The target was an acyltransferase from Bacillota, possibly a single domain of the full protein. The binding site lay mostly on loops and adjoining strands, where aromatic and aliphatic side chains were interspersed with asparagines and charged residues.

Target sequence: MRKYVMYICGWIRLLKEVLWGLGKLKLQGIKYYLGKNVKIWIHDGGKVNLGVKTWLSDNCFLEVAGGKIVLGYNNFFNANCRITAMEQIEVGDNNLFGPNVVVVDHDHNYRDTDMLICKQGFQKEAVRIGSNCWICANVVITRGAQIEDGIVVAANSVVKGKLQQPGLYAGSPAKLVRREDK

Starting design, a helical minibinder of 92 residues: MSIEELERLFGGTAQDARKFAQFMLFFVADDPPENEEERRQTEEMIRLAEEIIRLADLPDDDPEEARERRRQRLPYQYRAWQVFMERYGKRN

Predicted structure:
């Protein structure tokens, strides 16, 4: 009984976000969990596609501005995660995200020293996270990051570029610390 | 894995660990085991999740006590992740 109450409450919260999105939020079933104060903001023609069994804990925030967020099946996001897309953020299946994880696919331009940064627009590059990954607490995943299957990223790391070998990565930028091909 | 490595790898609060354990309990309840190996994994995930919750709910108002509670809880969190990966990390 408690599990069905959790899914029903998540569905009610998700239905509110679907109605607000006016067809820009796509669901693939009914089994979702949304914690308190979860927000899904979709503007500038953006889209969000959530696979079934997506679990968004309290205060998680998904925002798209002209791009898209695609989450696969059975992804767990702990509290206060933020995913903000202007190009594309794609997440595979069966991933665990610790609290306070940030995923962004864009940065402000800043290299024109004759112009205010706020007026220079953005650089965008798609982010892809594979399947069976564990992204630990307070990790920042930046523009253009590519994380292959079976990768663990240690707490407080910054992911830049491509993480391809299954194993444990740590640091800023995150680098392979331990292989997991035992 | 040493406790120092676990402390470095796993951030978050007792409440964050509790939410992860709650996820595990609800996840396994929605995914019945289909064979004996899966049954053992499910039982271990439940045991680990319940212990994580018990430790996370203990009083930890004092900073030193909070650190000790975290150090006690971390091995269970790591083992829970291992069992989760054993169950779901190799599925086709």
């Amino acid at each position: 009984m408690r599990k069905y109450v959790m899914y029903i409450c998540g569905w009610i919260r998700l239905l509110k976000e679907v109605l607000w999105g006016l067809g820009k939020l796509k669901l693939q079933g009914i089994k979702y969990y949304l914690g308190k104060n979860v927000k899904i903001w979709i503007h500038d023609g953006g889209k969000v596609n959530l696979g079934v069994k997506t679990w968004l804990s309290d205060n998680c925030f998904l925002e798209v501005a002209g791009g898209k967020i695609v989450l696969g099946y059975n992804n767990f996001f702990n509290a206060n995660c933020r995913i903000t897309a202007m190009e594309q953020i794609e997440v595979g299946d069966n991933n665990l995200f610790g609290p306070n994880v940030v995923v962004v696919d864009h940065d402000h331009n800043y290299r024109d020293t004759d112009m205010l940064i706020c007026k220079q627009g953005f650089q965008k590059e798609a982010v892809r996270i594979g399947s069976n990954c564990w992204i630990c607490a307070n990790v920042v995943i930046t523009r253009g990051a590519q994380i292959e299957d079976g990768i663990v990223v240690a707490a407080n790391s910054v992911v830049k570029g491509k993480l391809q070998q299954p194993g444990l990565y740590a640091g800023s930028p995150a680098k392979l610390v331990r292989r997991e091909d035992k | 894995m040493s406790i120092e490595e676990l402390e470095r790898l796993f951030g978050g609060t007792a409440q964050d660990a509790r939410k992860f354990a709650q996820f595990m309990l609800f996840f396994v309840a929605d995914d019945p085991p289909e064979n004996e190996e899966e049954r053992r994994q499910t039982e271990e995930m439940i045991r680990l999740a319940e212990e994580i919750i018990r430790l996370a709910d203990l009083p930890d108002d004092d900073p030193e006590e909070a650190r000790e509670r975290r150090r006690q809880r971390l091995p269970y969190q790591y083992r829970a992740w291992q069992v989760f990966m054993e169950r779901y990390g190799k599925r086709n």

All structures and binding outcomes were computed rather than measured.

In the starting design, helix 2 laid Phe20, Phe23, Phe26 and Phe27 across a target surface that included Trp55, Asn74, Phe76 and Leu96. Helix 1 and the following loop reached the target's Trp134, Ala154 and Arg178, while helix 4 placed Trp81 and Phe84 against target Leu96. All replacements were made in the binder, each on the best design so far.

Next to the starting design, the Glu5Asn + Phe23Leu variant was predicted to bind the target worse. Glu5 had formed a salt bridge with target Arg178, and Phe23 had rested against target Trp55, Phe76 and Leu96. The variant could not be placed reliably on the target. Loss of the charge, the aromatic ring or both may have been responsible.

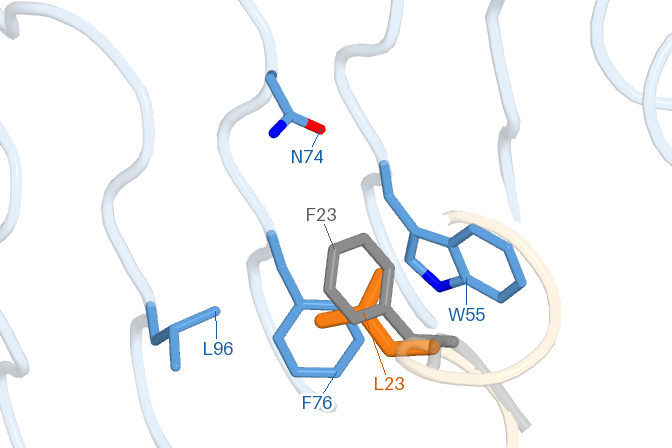
Phe23Leu, overlaid on the earlier design's pose, near target Trp55, Phe76 and Leu96 (old side chain gray, new orange, target residues blue). The close-ups each come from a single predicted structure, whose polar contacts are dashed; the description keeps to bonds found in a majority of the models.

The predicted result of Phe10Ile was poorer binding. Phe10, in the loop after helix 1, had contacted target Trp134 and Cys136. No dependable model of the new complex emerged, but a shorter, branched side chain plausibly covered the tryptophan less well than a flat ring.

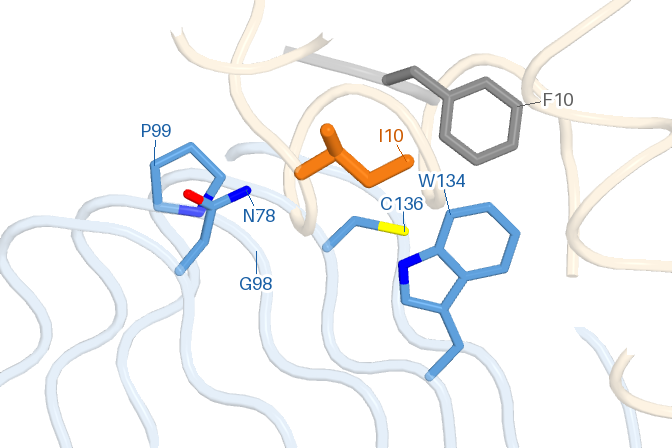
Phe10Ile, overlaid on the earlier design's pose, near target Trp134 and Cys136.

With Asp16Arg + Phe23Tyr, the binder was expected to bind less strongly. Asp16, on helix 2, had made a backbone hydrogen bond with target Asn78 and touched Pro99. Arginine reversed its charge and added length, while tyrosine brought a hydroxyl toward a largely nonpolar patch. Either could have interfered, and the variant's position on the target was uncertain.

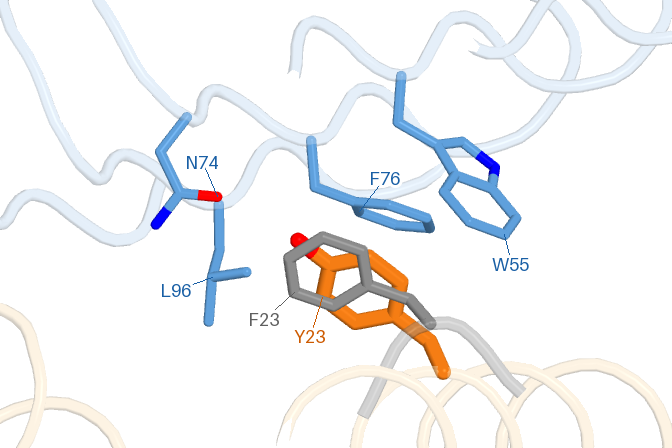
Phe23Tyr with target Trp55, Asn74, Phe76 and Leu96.

Leu9Phe left the modeled hold on the target tighter, giving a new best design so far. On helix 1, Phe9 retained the leucine's contacts with target Ala154 and Leu168 and its backbone-to-backbone hydrogen bond with Ala155, and also reached Ala170. Binder Phe10 gained contact with target Val152. The larger ring probably filled space left open by the small alanines.

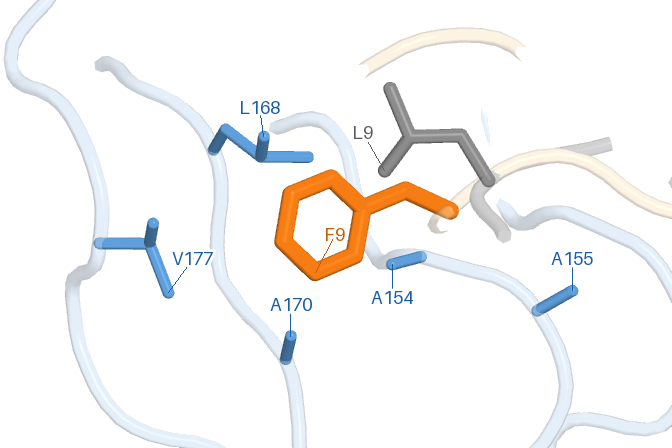
Leu9Phe with target Ala154, Ala155, Leu168 and Ala170.

Weaker binding was computed for Glu5Val + Phe9Tyr, and the pair was dropped. Val5 lost the salt bridge with target Arg178 and only grazed Leu168. Tyr9 kept the backbone hydrogen bond but exchanged target Leu168 for Val177, and binder Phe20 lost contact with target Phe76. The missing charge pair was a plausible cause, though it was not isolated.

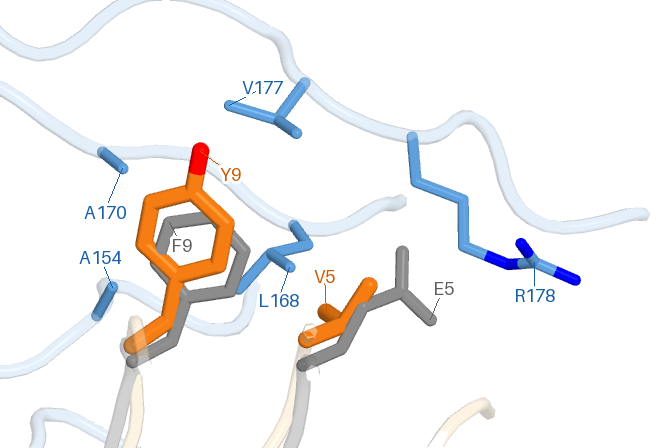
Glu5Val + Phe9Tyr with target Ala154, Leu168, Val177 and Arg178.

Compared with the best design so far, the Asp31Tyr variant was predicted to bind about equally well and was not kept. This loop position made only glancing contact, with target Lys53 as aspartate and with Lys53 and Asn74 as tyrosine. Binder Asp30 gained a salt bridge with target Lys3 but lost packing against Lys31. The ring seemed too peripheral to contribute much.

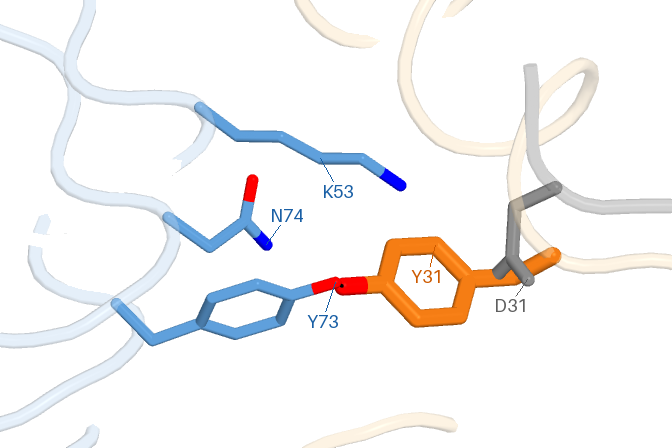
Asp31Tyr with target Lys53, Tyr73 and Asn74.

For Asp16Leu, the prediction was far poorer binding, with no reliable placement on the target. Leucine resembles aspartate in shape but lacks its charge and hydrogen-bonding oxygens. This single replacement therefore suggested that the position beside target Asn78 and Pro99 depended on polar chemistry.

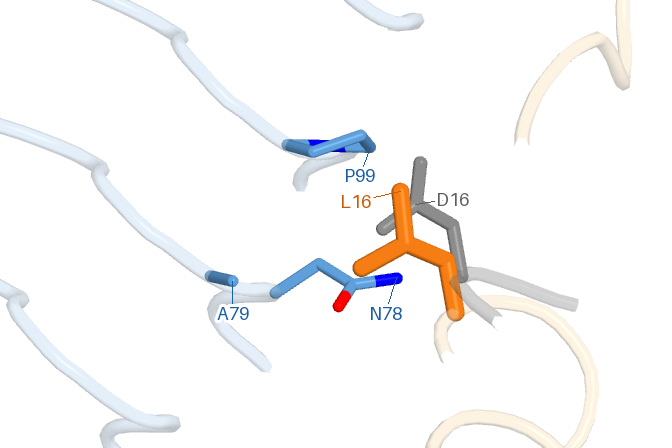
Asp16Leu with target Asn78, Ala79 and Pro99.

A binder carrying Tyr88Phe was expected to bind about as strongly, so tyrosine stayed. Tyr88, on helix 4, had leaned on target Asn94, whereas phenylalanine only brushed Asn74, Asn94 and Asn132. Binder Lys19 gained contact with target Asn78. The hydroxyl appeared to offer little net benefit in this design.

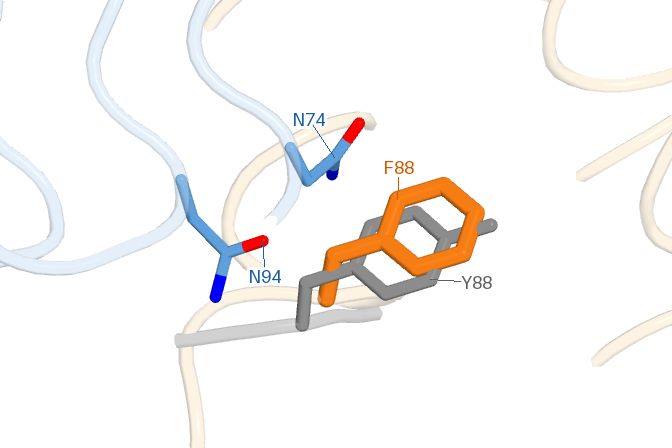
Tyr88Phe with target Asn74 and Asn94.

Phe26Trp + Met85Arg made the predicted hold far tighter, and both replacements were carried forward. Phe26 had contacted target Met6, Tyr7 and Trp55. Trp26 spread across target Tyr7, Lys31, Tyr32, Tyr33, Lys53 and Trp55 and made a backbone hydrogen bond with Lys31. On helix 4, Arg85 traded the methionine's contact with target Asn132 for a salt bridge with Glu180. The broad indole suited the aromatic rings and long lysine chains around it, and arginine complemented the acidic residue, but their contributions could not be separated.

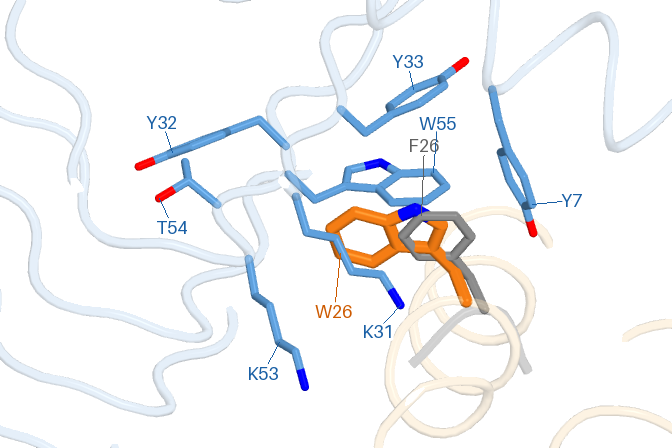
Phe26Trp with target Tyr7, Lys31, Tyr32, Tyr33, Lys53 and Trp55.

The calculation for Glu5Gly + Lys19Glu gave weaker binding. Gly5 had no stable target contact, so the salt bridge with Arg178 was gone. On helix 2, Glu19 replaced the lysine's salt bridge to target Asp58 with hydrogen bonds to Trp55 and Ser57. These may not have offset the lost charge pairs, and glycine may also have loosened helix 1.

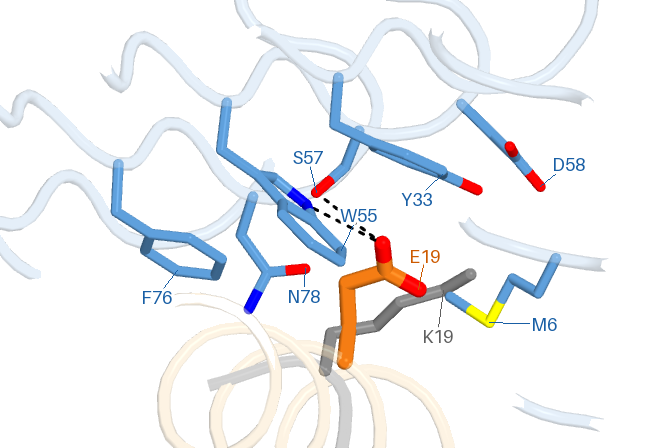
Lys19Glu with target Trp55, Ser57 and Asp58.

Relative to the best design so far, the Phe23Ile variant was predicted to bind far worse. Phe23 had lain against target Trp55 and Phe76, and the variant had no trustworthy bound position. Isoleucine is also hydrophobic, so the result pointed to a need for the reach and flat face of a ring beside these aromatic residues.

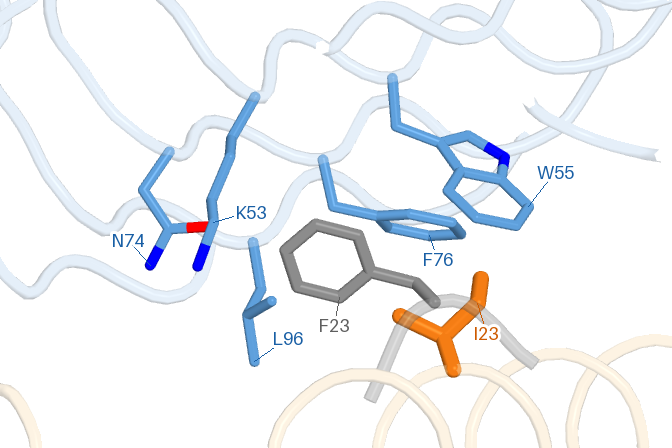
Phe23Ile with target Trp55, Asn74, Phe76 and Leu96.

The modeled outcome of Phe9Tyr + Phe20Met was improved binding, and this became the best design so far. Tyr9 kept the same target partners as Phe9. Met20 retained target Phe76 and Leu96 and added Trp134, perhaps because its flexible chain fitted between them. Neither replacement was tested alone, but Tyr9 was evidently acceptable here, with Glu5 intact.

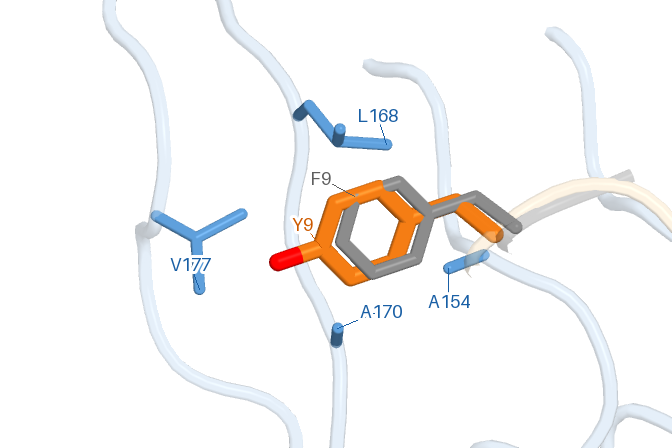
Phe9Tyr with target Ala154, Leu168, Ala170 and Val177.

After Met20Gly, the binder was expected to bind less strongly. Methionine's packing against target Phe76, Leu96 and Trp134 gave way to faint contact with Phe76 and Asn78. Removing the side chain probably left a gap in the hydrophobic interface and may have destabilized helix 2.

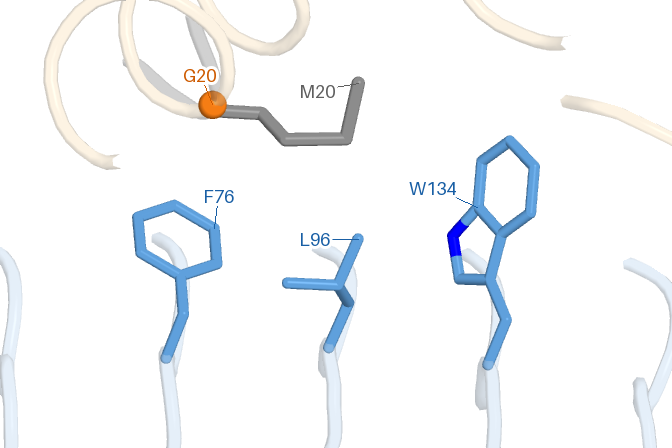
Met20Gly with target Phe76, Leu96 and Trp134.

Lys19Gln left the computed hold about as it was and was not adopted. In the best design so far, Lys19 lay along target Trp55, Ser57, Phe76 and Asn78, without its earlier salt bridge. Glutamine kept the Phe76 and Asn78 contacts, suggesting that a long, neutral polar side chain could serve as well.

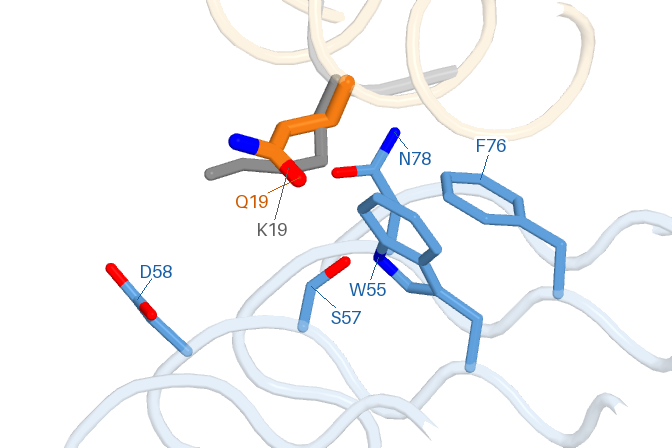
Lys19Gln with target Trp55, Ser57, Phe76 and Asn78.

Weaker binding was calculated for Phe10His + Phe27Tyr. His10 still touched target Trp134 but lost Cys136 and Val152, while Tyr27 kept the phenylalanine's contacts with target Lys53 and Asn74. The smaller, more polar histidine may have covered its patch poorly, although the tyrosine could also have contributed.

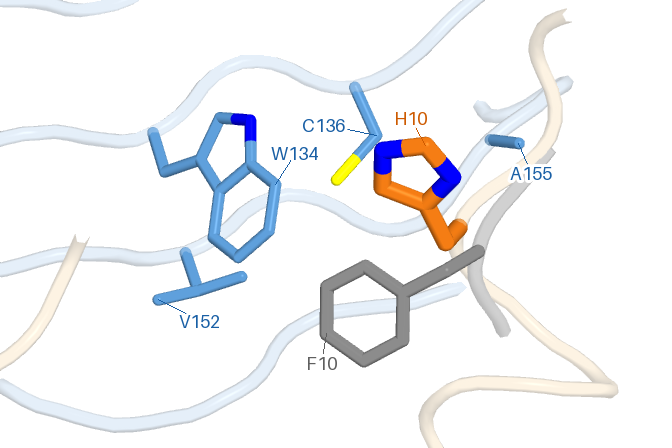
Phe10His with target Trp134, Cys136 and Val152.

Against the best design so far, the Phe27Leu variant was predicted to bind better and took its place. Leu27, late in helix 2, still contacted target Lys53 and Asn74. Binder Phe23 gained contact with target Asn75 and binder Ala29 with target Lys3, while the packing of binder Arg85 shifted from target Glu180 to Asn132. The smaller side chain may have let the helix settle closer.

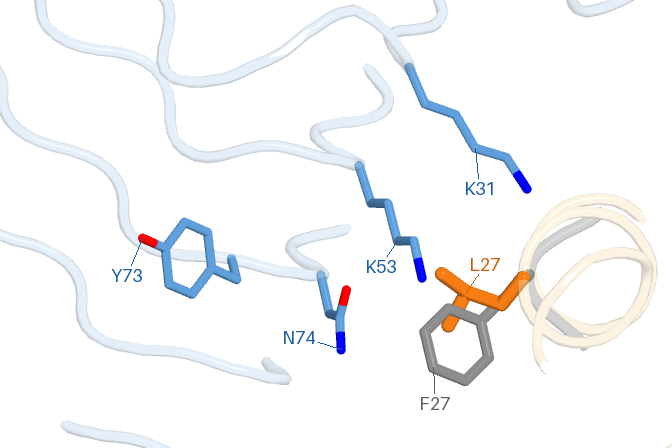
Phe27Leu with target Lys31, Lys53, Tyr73 and Asn74.

The prediction for Leu27Tyr was poorer binding. Tyrosine also met target Lys53 and Asn74, but binder Phe23 lost target Asn74 and Asn75, and binder Ala29 lost target Lys3. This supported the inference that a bulky ring at position 27 held neighboring residues away from the target.

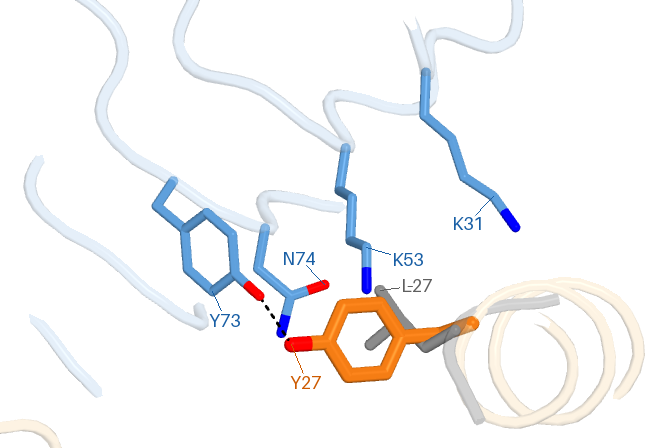
Leu27Tyr with target Lys31, Lys53, Tyr73 and Asn74.

With Glu5Arg + Arg85Lys, the binder was expected to bind about as strongly, and the pair was not retained. Arg5 packed against target Leu168 and Arg178, putting like charges close together where a salt bridge had been. Lys85 kept contact with target Asn132 but lacked the bridge to Glu180. The contacts did not explain why these losses were tolerated.

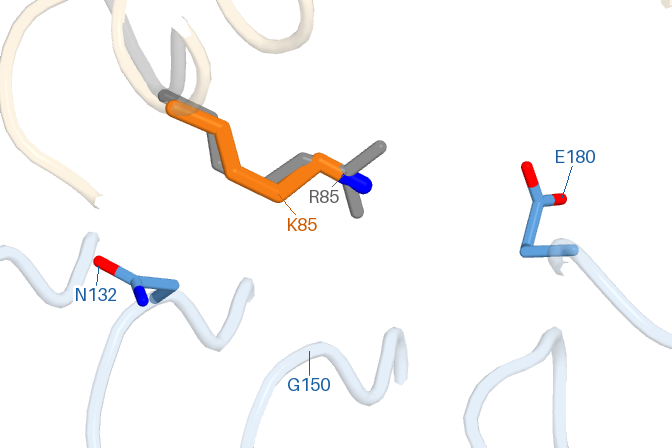
Arg85Lys with target Asn132, Gly150 and Glu180.

The best design overall differed from the start by Leu9Tyr + Phe20Met + Phe26Trp + Phe27Leu + Met85Arg. It was predicted to bind far better than the starting design, and its interface was modeled with confidence.

Final sequence: MSIEELERYFGGTAQDARKMAQFMLWLVADDPPENEEERRQTEEMIRLAEEIIRLADLPDDDPEEARERRRQRLPYQYRAWQVFRERYGKRN

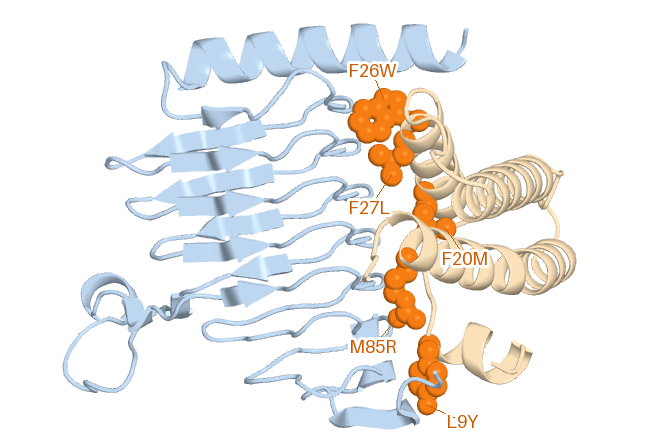
The final complex, with the target pale blue, the binder pale orange and side chains that differ from the start as orange spheres.

Overall, the predictions favored a closely fitted hydrophobic face on binder helix 2. It carried Phe23 against target Trp55 and Phe76, Met20 against target Phe76 and Leu96, a broad Trp26 along the target's Lys31 to Tyr33 loop, and leucine in preference to a ring at position 27. Aromatic residues at binder positions 9 and 10 covered the patches around target Ala154 and Trp134, while binder Trp81 and Phe84, which were never varied, added packing on target Leu96.

Among the binder's polar residues, the predictions most clearly favored Asp16, beside target Asn78. Binder Glu5 and Arg85 paired with target Arg178 and Glu180, although these salt bridges did not appear indispensable, and binder positions 19, 31 and 88 tolerated glutamine, tyrosine and phenylalanine, respectively. The predictions argued against isoleucine at position 10, glycine at 20 and tyrosine at 27, and most strongly against leucine at 16 and isoleucine at 23.